# Designing a minibinder against a DUF3853 protein

The target is a DUF3853 family protein from Weeksellaceae, possibly a single domain of it. Its site combines a largely hydrophobic helix face with neighbouring strands and a charged rim.

Target sequence: MKHIDSKTLLLNLTVEEFLEVSKKIIADENYAYGLKGLAKFLGCSRSKASEMKSSGMLDEAIIQSGNIIIIDKKKALELLRKK

Starting binder, 94 residues: SLFNFDEKNMTIEDLINFTREILEELLKNIKKLSKKEKKEIVEDLVKRFEKYLKKGKVKEAAAVIKDFPKKYGDDDLEDKAEFFADILEELLNQ

A model of the two together, with the target as the first chain:
């Protein structure tokens, strides 16, 4: 199955479709999860990670629905390199 | 919300079976555990998850998934389990 981009997770997926997508995300090392995962990926505090997320600079790499935050690490690195 | 859970007729048994598959995936790369140990852990977790799920105790069911990795000291396992537990909780509160 193809790599899931950030916009695909914002669609109204069926429960079955979302569960299958979640399985692929879990199996793929390219994703980080939550502010904890973002902070670990960036090598900074959770507070600093929250600031960077809120700035909008990583928006194209972040998928959020309610309390669920998923970070595409490759895309995040691309965005950070352009700074 | 991310889901139309109520409209897809997913049974409790379907969710339990899917959760079993995810737990198997979470433990797949934990090399200090044998295949037998992994299977025993999965079945114990599924049994506990099912117990809470059938009582409508959504937070407790999700906590079964979220908390089990603490015993194995694997940060990646903890992160992935927390992710899936958060998904389950979001799903079940719809």
């Amino acid at each position: 199955m193809k790599h899931i981009d950030s916009k695909t997770l914002l669609l109204n997926l069926t429960v079955e479709e979302f569960l299958e997508v979640s399985k692929k995300i879990i199996a793929d090392e390219n994703y980080a999860y939550g502010l904890k995962g973002l902070a670990k990926f960036l090598g900074c505090s959770r507070s600093k990670a929250s600031e960077m997320k809120s700035s909008g600079m990583l928006d194209e790499a972040i998928i959020q629905s309610g309390n669920i935050i998923i970070i595409d690490k490759k895309k995040a690195l691309e965005l950070l390199r352009k700074k | 919300s991310l889901f139309n859970f109520d409209e897809k007729n997913m049974t409790i048994e379907d969710l339990i079976n899917f959760t079993r598959e995810i737990l198997e995936e979470l433990l797949k790369n934990i090399k200090k555990l044998s295949k037998k140990e992994k299977k025993e852990i999965v079945e114990d977790l599924v049994k506990r998850f099912e117990k809470y799920l059938k009582k409508g105790k959504v937070k407790e069911a999700a906590a079964v998934i979220k908390d089990f990795p603490k015993k194995y000291g694997d940060d990646d396992l903890e992160d992935k389990a927390e992710f899936f537990a958060d998904i389950l909780e979001e799903l079940l509160n719809q």

Binder helix 1 lies against target Leu19, Glu20, Lys23 and Ile26, while helix 4 reaches target Phe18, Tyr33, Lys36, Lys40 and Ile68, among others. Each candidate is built from and compared with the reference, the best design so far. All structures and outcomes here come from computation, not from experiment.

## 1. D86N

D86N is predicted to be harmless but brings no gain, so the reference stays. Binder Asp86, on helix 4, only grazes target Ile68, and asparagine merely brushes target Asn67 and Ile68. Its charge seems to matter little.

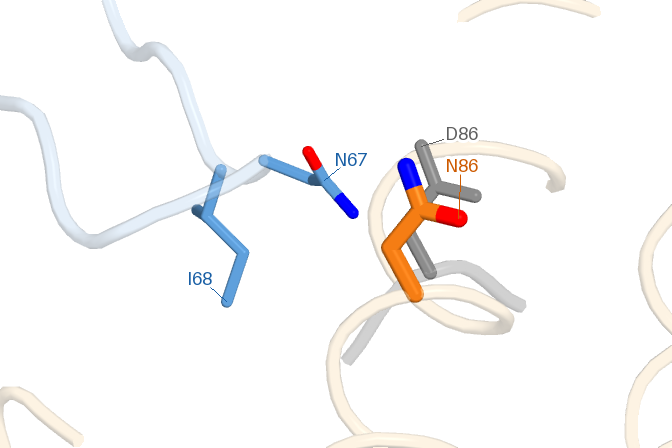
D86N beside target Asn67 and Ile68, with the old side chain gray, the new one orange and target residues blue. These views use one predicted model apiece and draw its polar contacts as dashes; the text goes by what most predictions agree on, which may be fewer bonds.

## 2. E25L+K80I+E90L

E25L+K80I+E90L comes out behind in the prediction. In the reference, binder Glu25 meets target Ala27 and binder Glu90 meets target Ile68. Binder Lys80 pairs with target Glu29 and hydrogen-bonds to the target Ile26 backbone. An isoleucine side chain can do neither, but the candidate cannot be placed reliably, leaving the cause open.

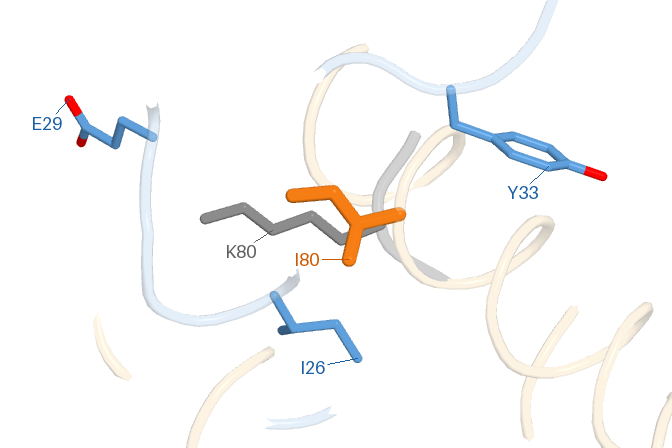
K80I with target Ile26, Glu29 and Tyr33.

## 3. I22W

I22W is predicted to bind far better and becomes the reference. Like isoleucine, this helix 1 tryptophan rests against target Lys23 and Ile26, but it adds a hydrogen bond to target Ser22. A broad ring carrying a donor plausibly suits this partly polar surface. Elsewhere, target Glu29 loses both its repulsive neighbour, binder Asp76, and its salt bridge to binder Lys80.

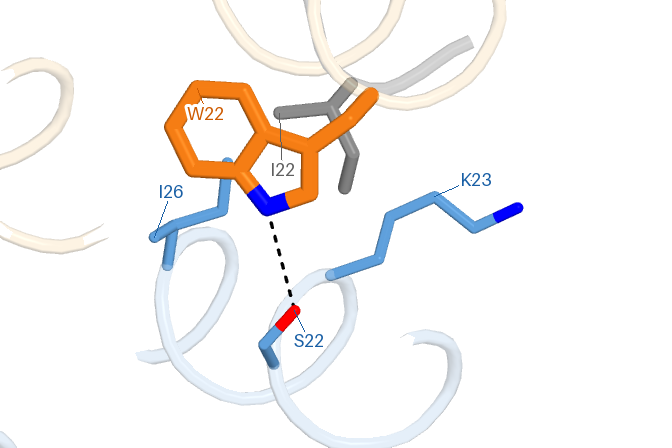
I22W with target Ser22, Lys23 and Ile26.

## 4. F18Y+I87V+E90F

The prediction puts F18Y+I87V+E90F far behind. Binder position 18, on helix 1, loses target Glu20, and the shorter binder Val87 loses target Ile68. Binder Phe90 reaches target Phe18, but binder Trp22 gives up its hydrogen bond. No single substitution can be blamed.

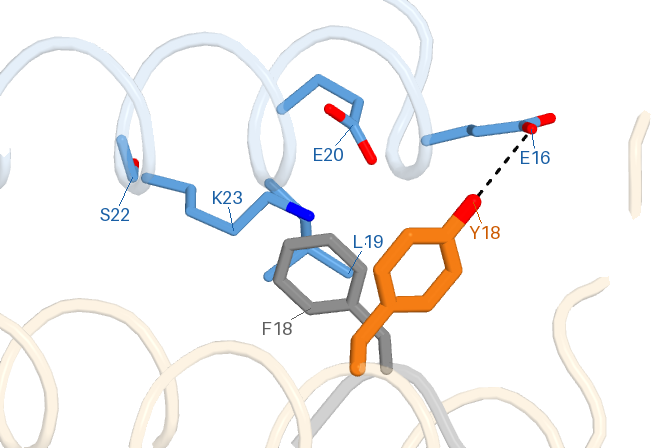
F18Y with target Glu16, Leu19 and Glu20.

## 5. M10L+K39E

M10L+K39E comes out level in the prediction and is not kept. Binder loop position 10 retains target Val15 but loses target Leu19, apparently a dispensable contact. Binder position 39, on helix 2, has no lasting contact with either charge.

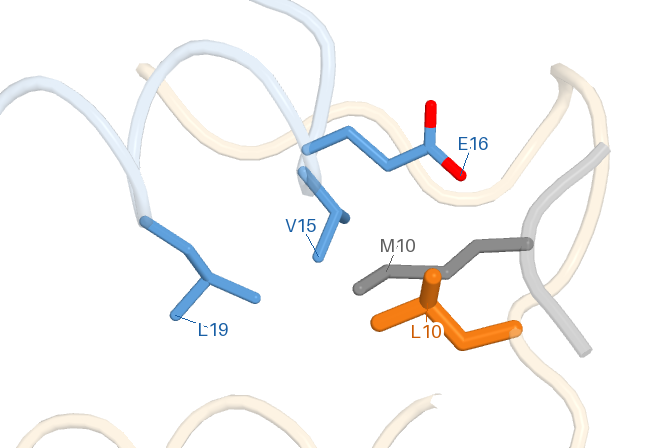
M10L with target Val15, Glu16 and Leu19.

## 6. F18Y+E24K+E90F

F18Y+E24K+E90F is predicted to be very harmful. Binder Tyr18 trades target Glu20 for Glu16, binder Lys24 stays off the interface, and binder Phe90 remains on target Ile68. Binder Glu21 loses its salt bridge to target Lys23, and binder Trp22 again loses its hydrogen bond, suggesting that helix 1 sits less well.

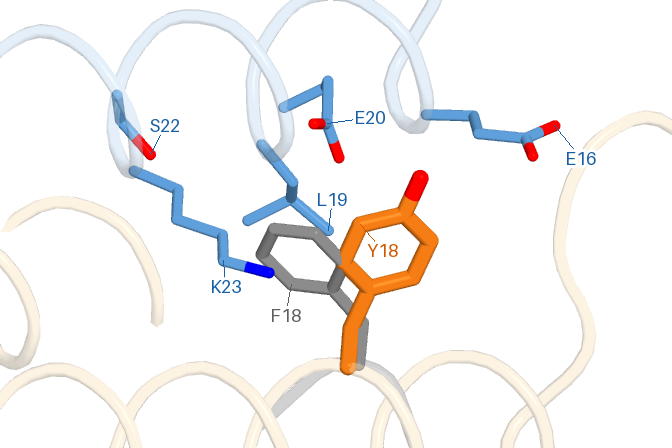
F18Y with target Glu16, Leu19, Ser22 and Lys23.

## 7. D14K+F18Y+F84L

D14K+F18Y+F84L comes out ahead in the prediction, and all three join I22W in the reference. Where aspartate made no steady contact, binder Lys14 forms a salt bridge with target Glu16, which binder Tyr18 also reaches. On helix 4, binder Leu84 settles against target Ile26, whereas phenylalanine had only skimmed target Leu19.

Binder Trp22 now donates its hydrogen bond to the target Leu19 backbone. Both charge pairing and closer fit may contribute, but their shares cannot be separated.

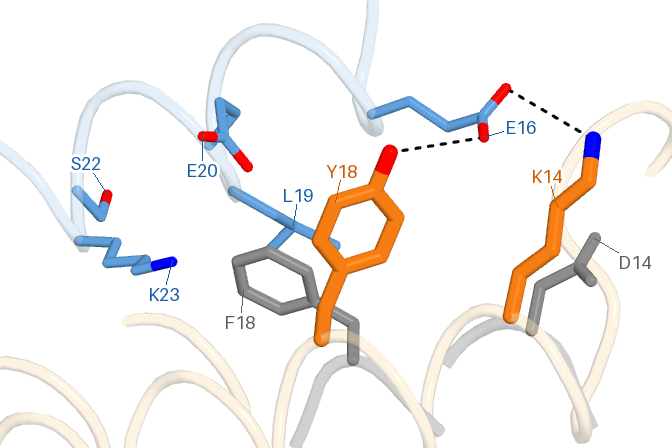
F18Y and D14K with target Glu16, Leu19 and Glu20.

## 8. Y18F+K80V+F83I

Y18F+K80V+F83I is predicted to bind far worse, and no dependable arrangement emerges. In the reference, binder Phe83 spans target Ile25, Ile26, Tyr33, Ile68 and Ile70. Isoleucine probably covers less of that patch, while the accompanying substitutions remove the binder's Lys80 amine and Tyr18 hydroxyl.

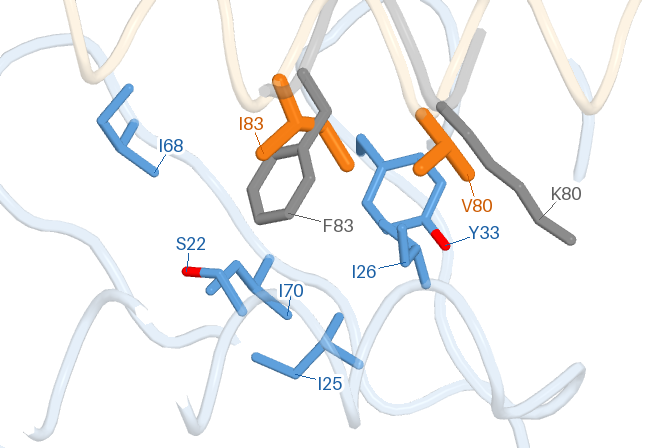
F83I and K80V laid onto the reference pose, with target Ile25, Ile26, Tyr33 and Ile70.

## 9. E90F

Alone, E90F is predicted to be strongly harmful. Binder Glu90 lies against target Ile68, whereas the ring only brushes target Ser65 and Ile68. Binder Phe83 loses target Ile68 too. Hydrophobic bulk seems a liability when it finds no snug seat.

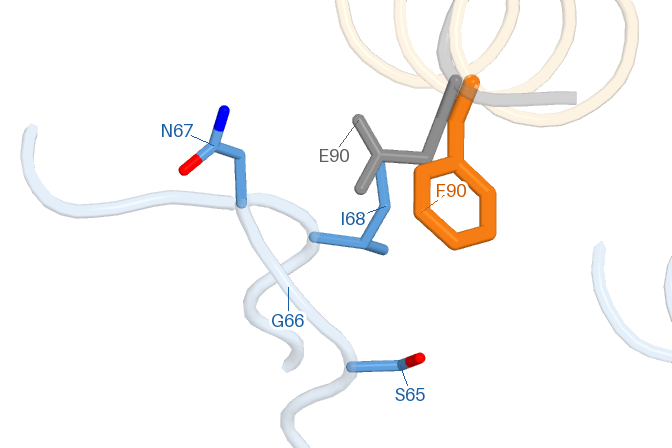
E90F with target Ser65, Gly66, Asn67 and Ile68.

## 10. D79R

D79R falls far behind in the prediction. Binder Asp79, on helix 4, forms salt bridges with target Lys36 and Lys40. Arginine would replace attraction with repulsion, a likely explanation, although the modelled complex is too uncertain to show it.

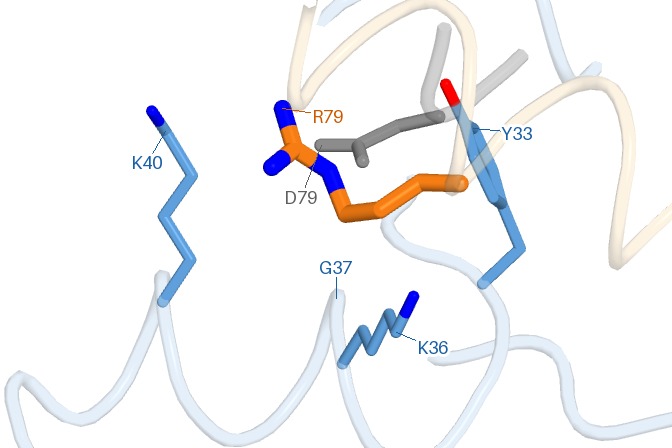
D79R with target Tyr33, Lys36 and Lys40.

## 11. L2Y+F5Y+D79W

Much worse binding is predicted for L2Y+F5Y+D79W, whose placement is also uncertain. Binder loop residues Leu2 and Phe5 have no stable contacts in the reference, so suspicion falls on removing the charge of binder Asp79.

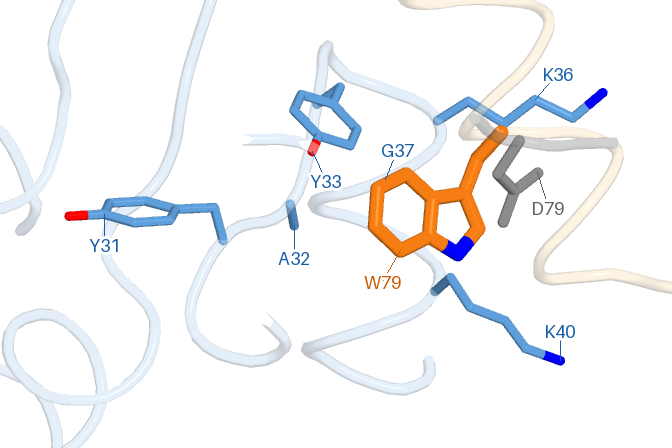
D79W with target Tyr33, Lys36 and Lys40.

## 12. Y18F+E90H

Y18F+E90H is predicted to bind much worse. Binder His90 keeps target Ile68, but binder position 18, now without its hydroxyl, loses target Glu16. The binder shifts, and its Trp22 and Leu84 lose their packing against target Leu19 and Ile26, respectively. Either substitution could be responsible.

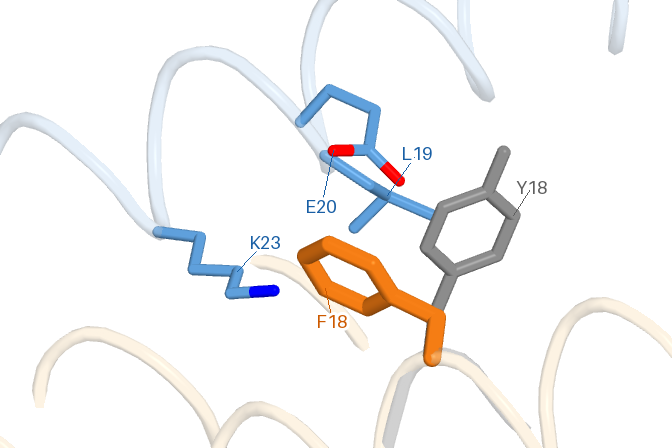
Y18F, with the old binder laid onto the new pose, beside target Leu19, Glu20 and Lys23.

## 13. E21K+I30K

E21K+I30K comes out far behind in the prediction. Reversing the charge of binder Glu21, on helix 1, removes a repulsion from target Glu20 but sacrifices the salt bridge to target Lys23. Binder loop position 30 stays clear of the target, so that lost pairing is the likelier cause.

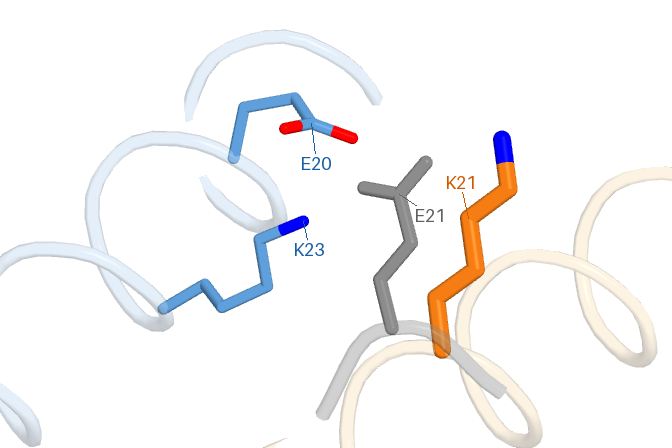
E21K with target Glu20 and Lys23.

## 14. L91F

L91F is predicted to be very harmful. Near the end of helix 4, binder Leu91 touches target Val15 and Leu19, while phenylalanine retains only the former. The branched side chain apparently fits better than a larger, flat ring.

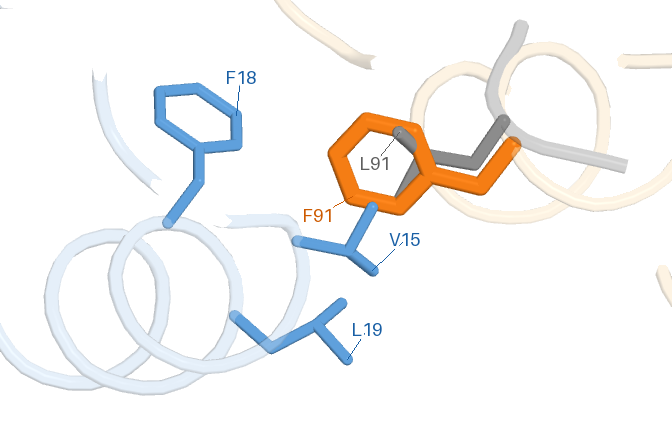
L91F with target Val15, Phe18 and Leu19.

## 15. Y18Q+F83I

The prediction places Y18Q+F83I far behind, without a trustworthy bound structure. The binder gives up the rings that cover target Leu19 and the patch around target Tyr33. As in candidate 8, aromatic coverage appears valuable, though neither position is tested alone.

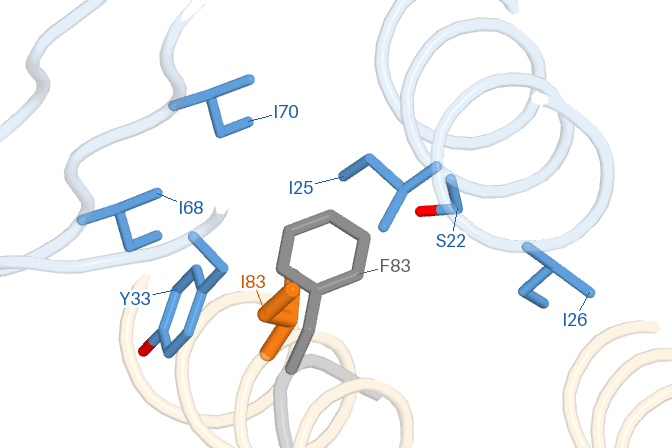
F83I with target Ile25, Ile26, Tyr33, Ile68 and Ile70.

## 16. F3Y+W22I+D79W

F3Y+W22I+D79W is predicted to bind far worse. Binder position 3 has no steady contact before or after. Binder Ile22 lacks tryptophan's hydrogen bond to target Leu19, and binder Trp79 exchanges salt bridges for contact with target Ala32 and Tyr33. The binder shifts, and the new packing seems a poor replacement for those polar links.

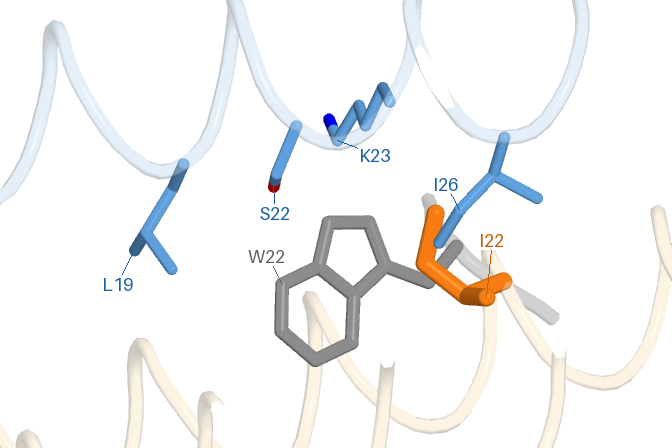
W22I with target Leu19, Ser22, Lys23 and Ile26.

## 17. I87V+E90F

I87V+E90F is predicted to be helpful and becomes the reference. Binder Val87 keeps target Phe18 and Ile68, while binder Phe90 now nestles against target Phe18, Ser65, Gly66 and Ile68.

Only I87V separates this design from candidate 9, so trimming the neighbour one helical turn away probably makes room for the ring. Yet the same pair fares poorly in candidate 4, which lacks only D14K+F84L. Its predicted benefit therefore depends on the surrounding sequence.

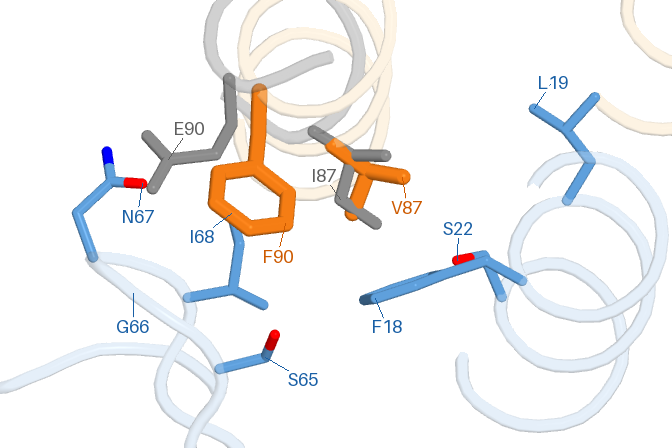
E90F and I87V with target Phe18, Ser65, Gly66 and Ile68.

## 18. K8A+D79Q

K8A+D79Q comes out behind in the prediction. Binder loop position 8 has no lasting contact either way. Binder Gln79 loses the salt bridges and merely grazes target Tyr33 and Gly37, suggesting that polarity cannot stand in for negative charge.

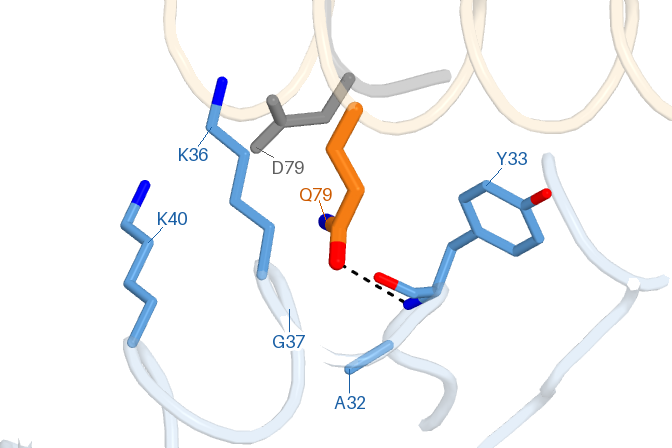
D79Q with target Tyr33, Lys36, Gly37 and Lys40.

## The resulting design

Candidate 17 is the best overall. It carries D14K+F18Y+I22W+F84L+I87V+E90F and is predicted to bind far better than the starting binder.

Final sequence: SLFNFDEKNMTIEKLINYTREWLEELLKNIKKLSKKEKKEIVEDLVKRFEKYLKKGKVKEAAAVIKDFPKKYGDDDLEDKAEFLADVLEFLLNQ

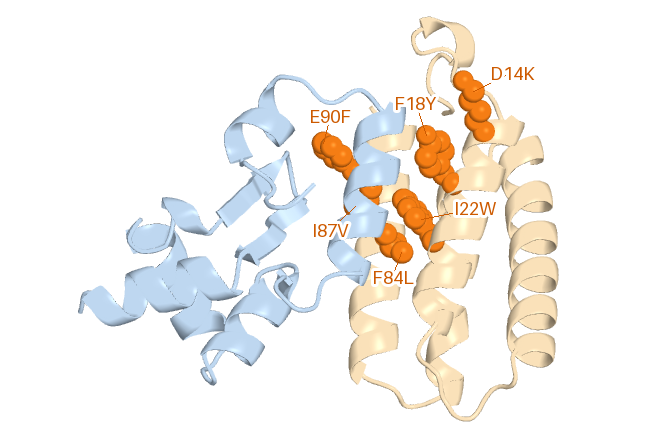
The final complex, with the target pale blue, the binder pale orange and side chains that differ from the start as orange spheres.

## What this target wants from a binder

On binder helix 1, the predictions favor Trp22, which combines broad packing with a hydrogen bond, and Glu21 opposite target Lys23. They also favor binder Lys14 and Tyr18 near target Glu16, though that gain is shared with binder Leu84.

On binder helix 4, they favor negatively charged Asp79 facing target Lys36 and Lys40, and leucine over phenylalanine at position 91. Combined substitutions suggest keeping binder Phe83 on the hydrophobic patch and binder Lys80 as a donor to the target backbone. Binder Phe90 is favored only alongside the smaller Val87, in a design already carrying D14K+F84L.

The predictions argue against breaking the charge pairs with the target's lysines, shrinking the binder's aromatic residues at 18, 22 and 83, and adding rings where their neighbours may leave no room.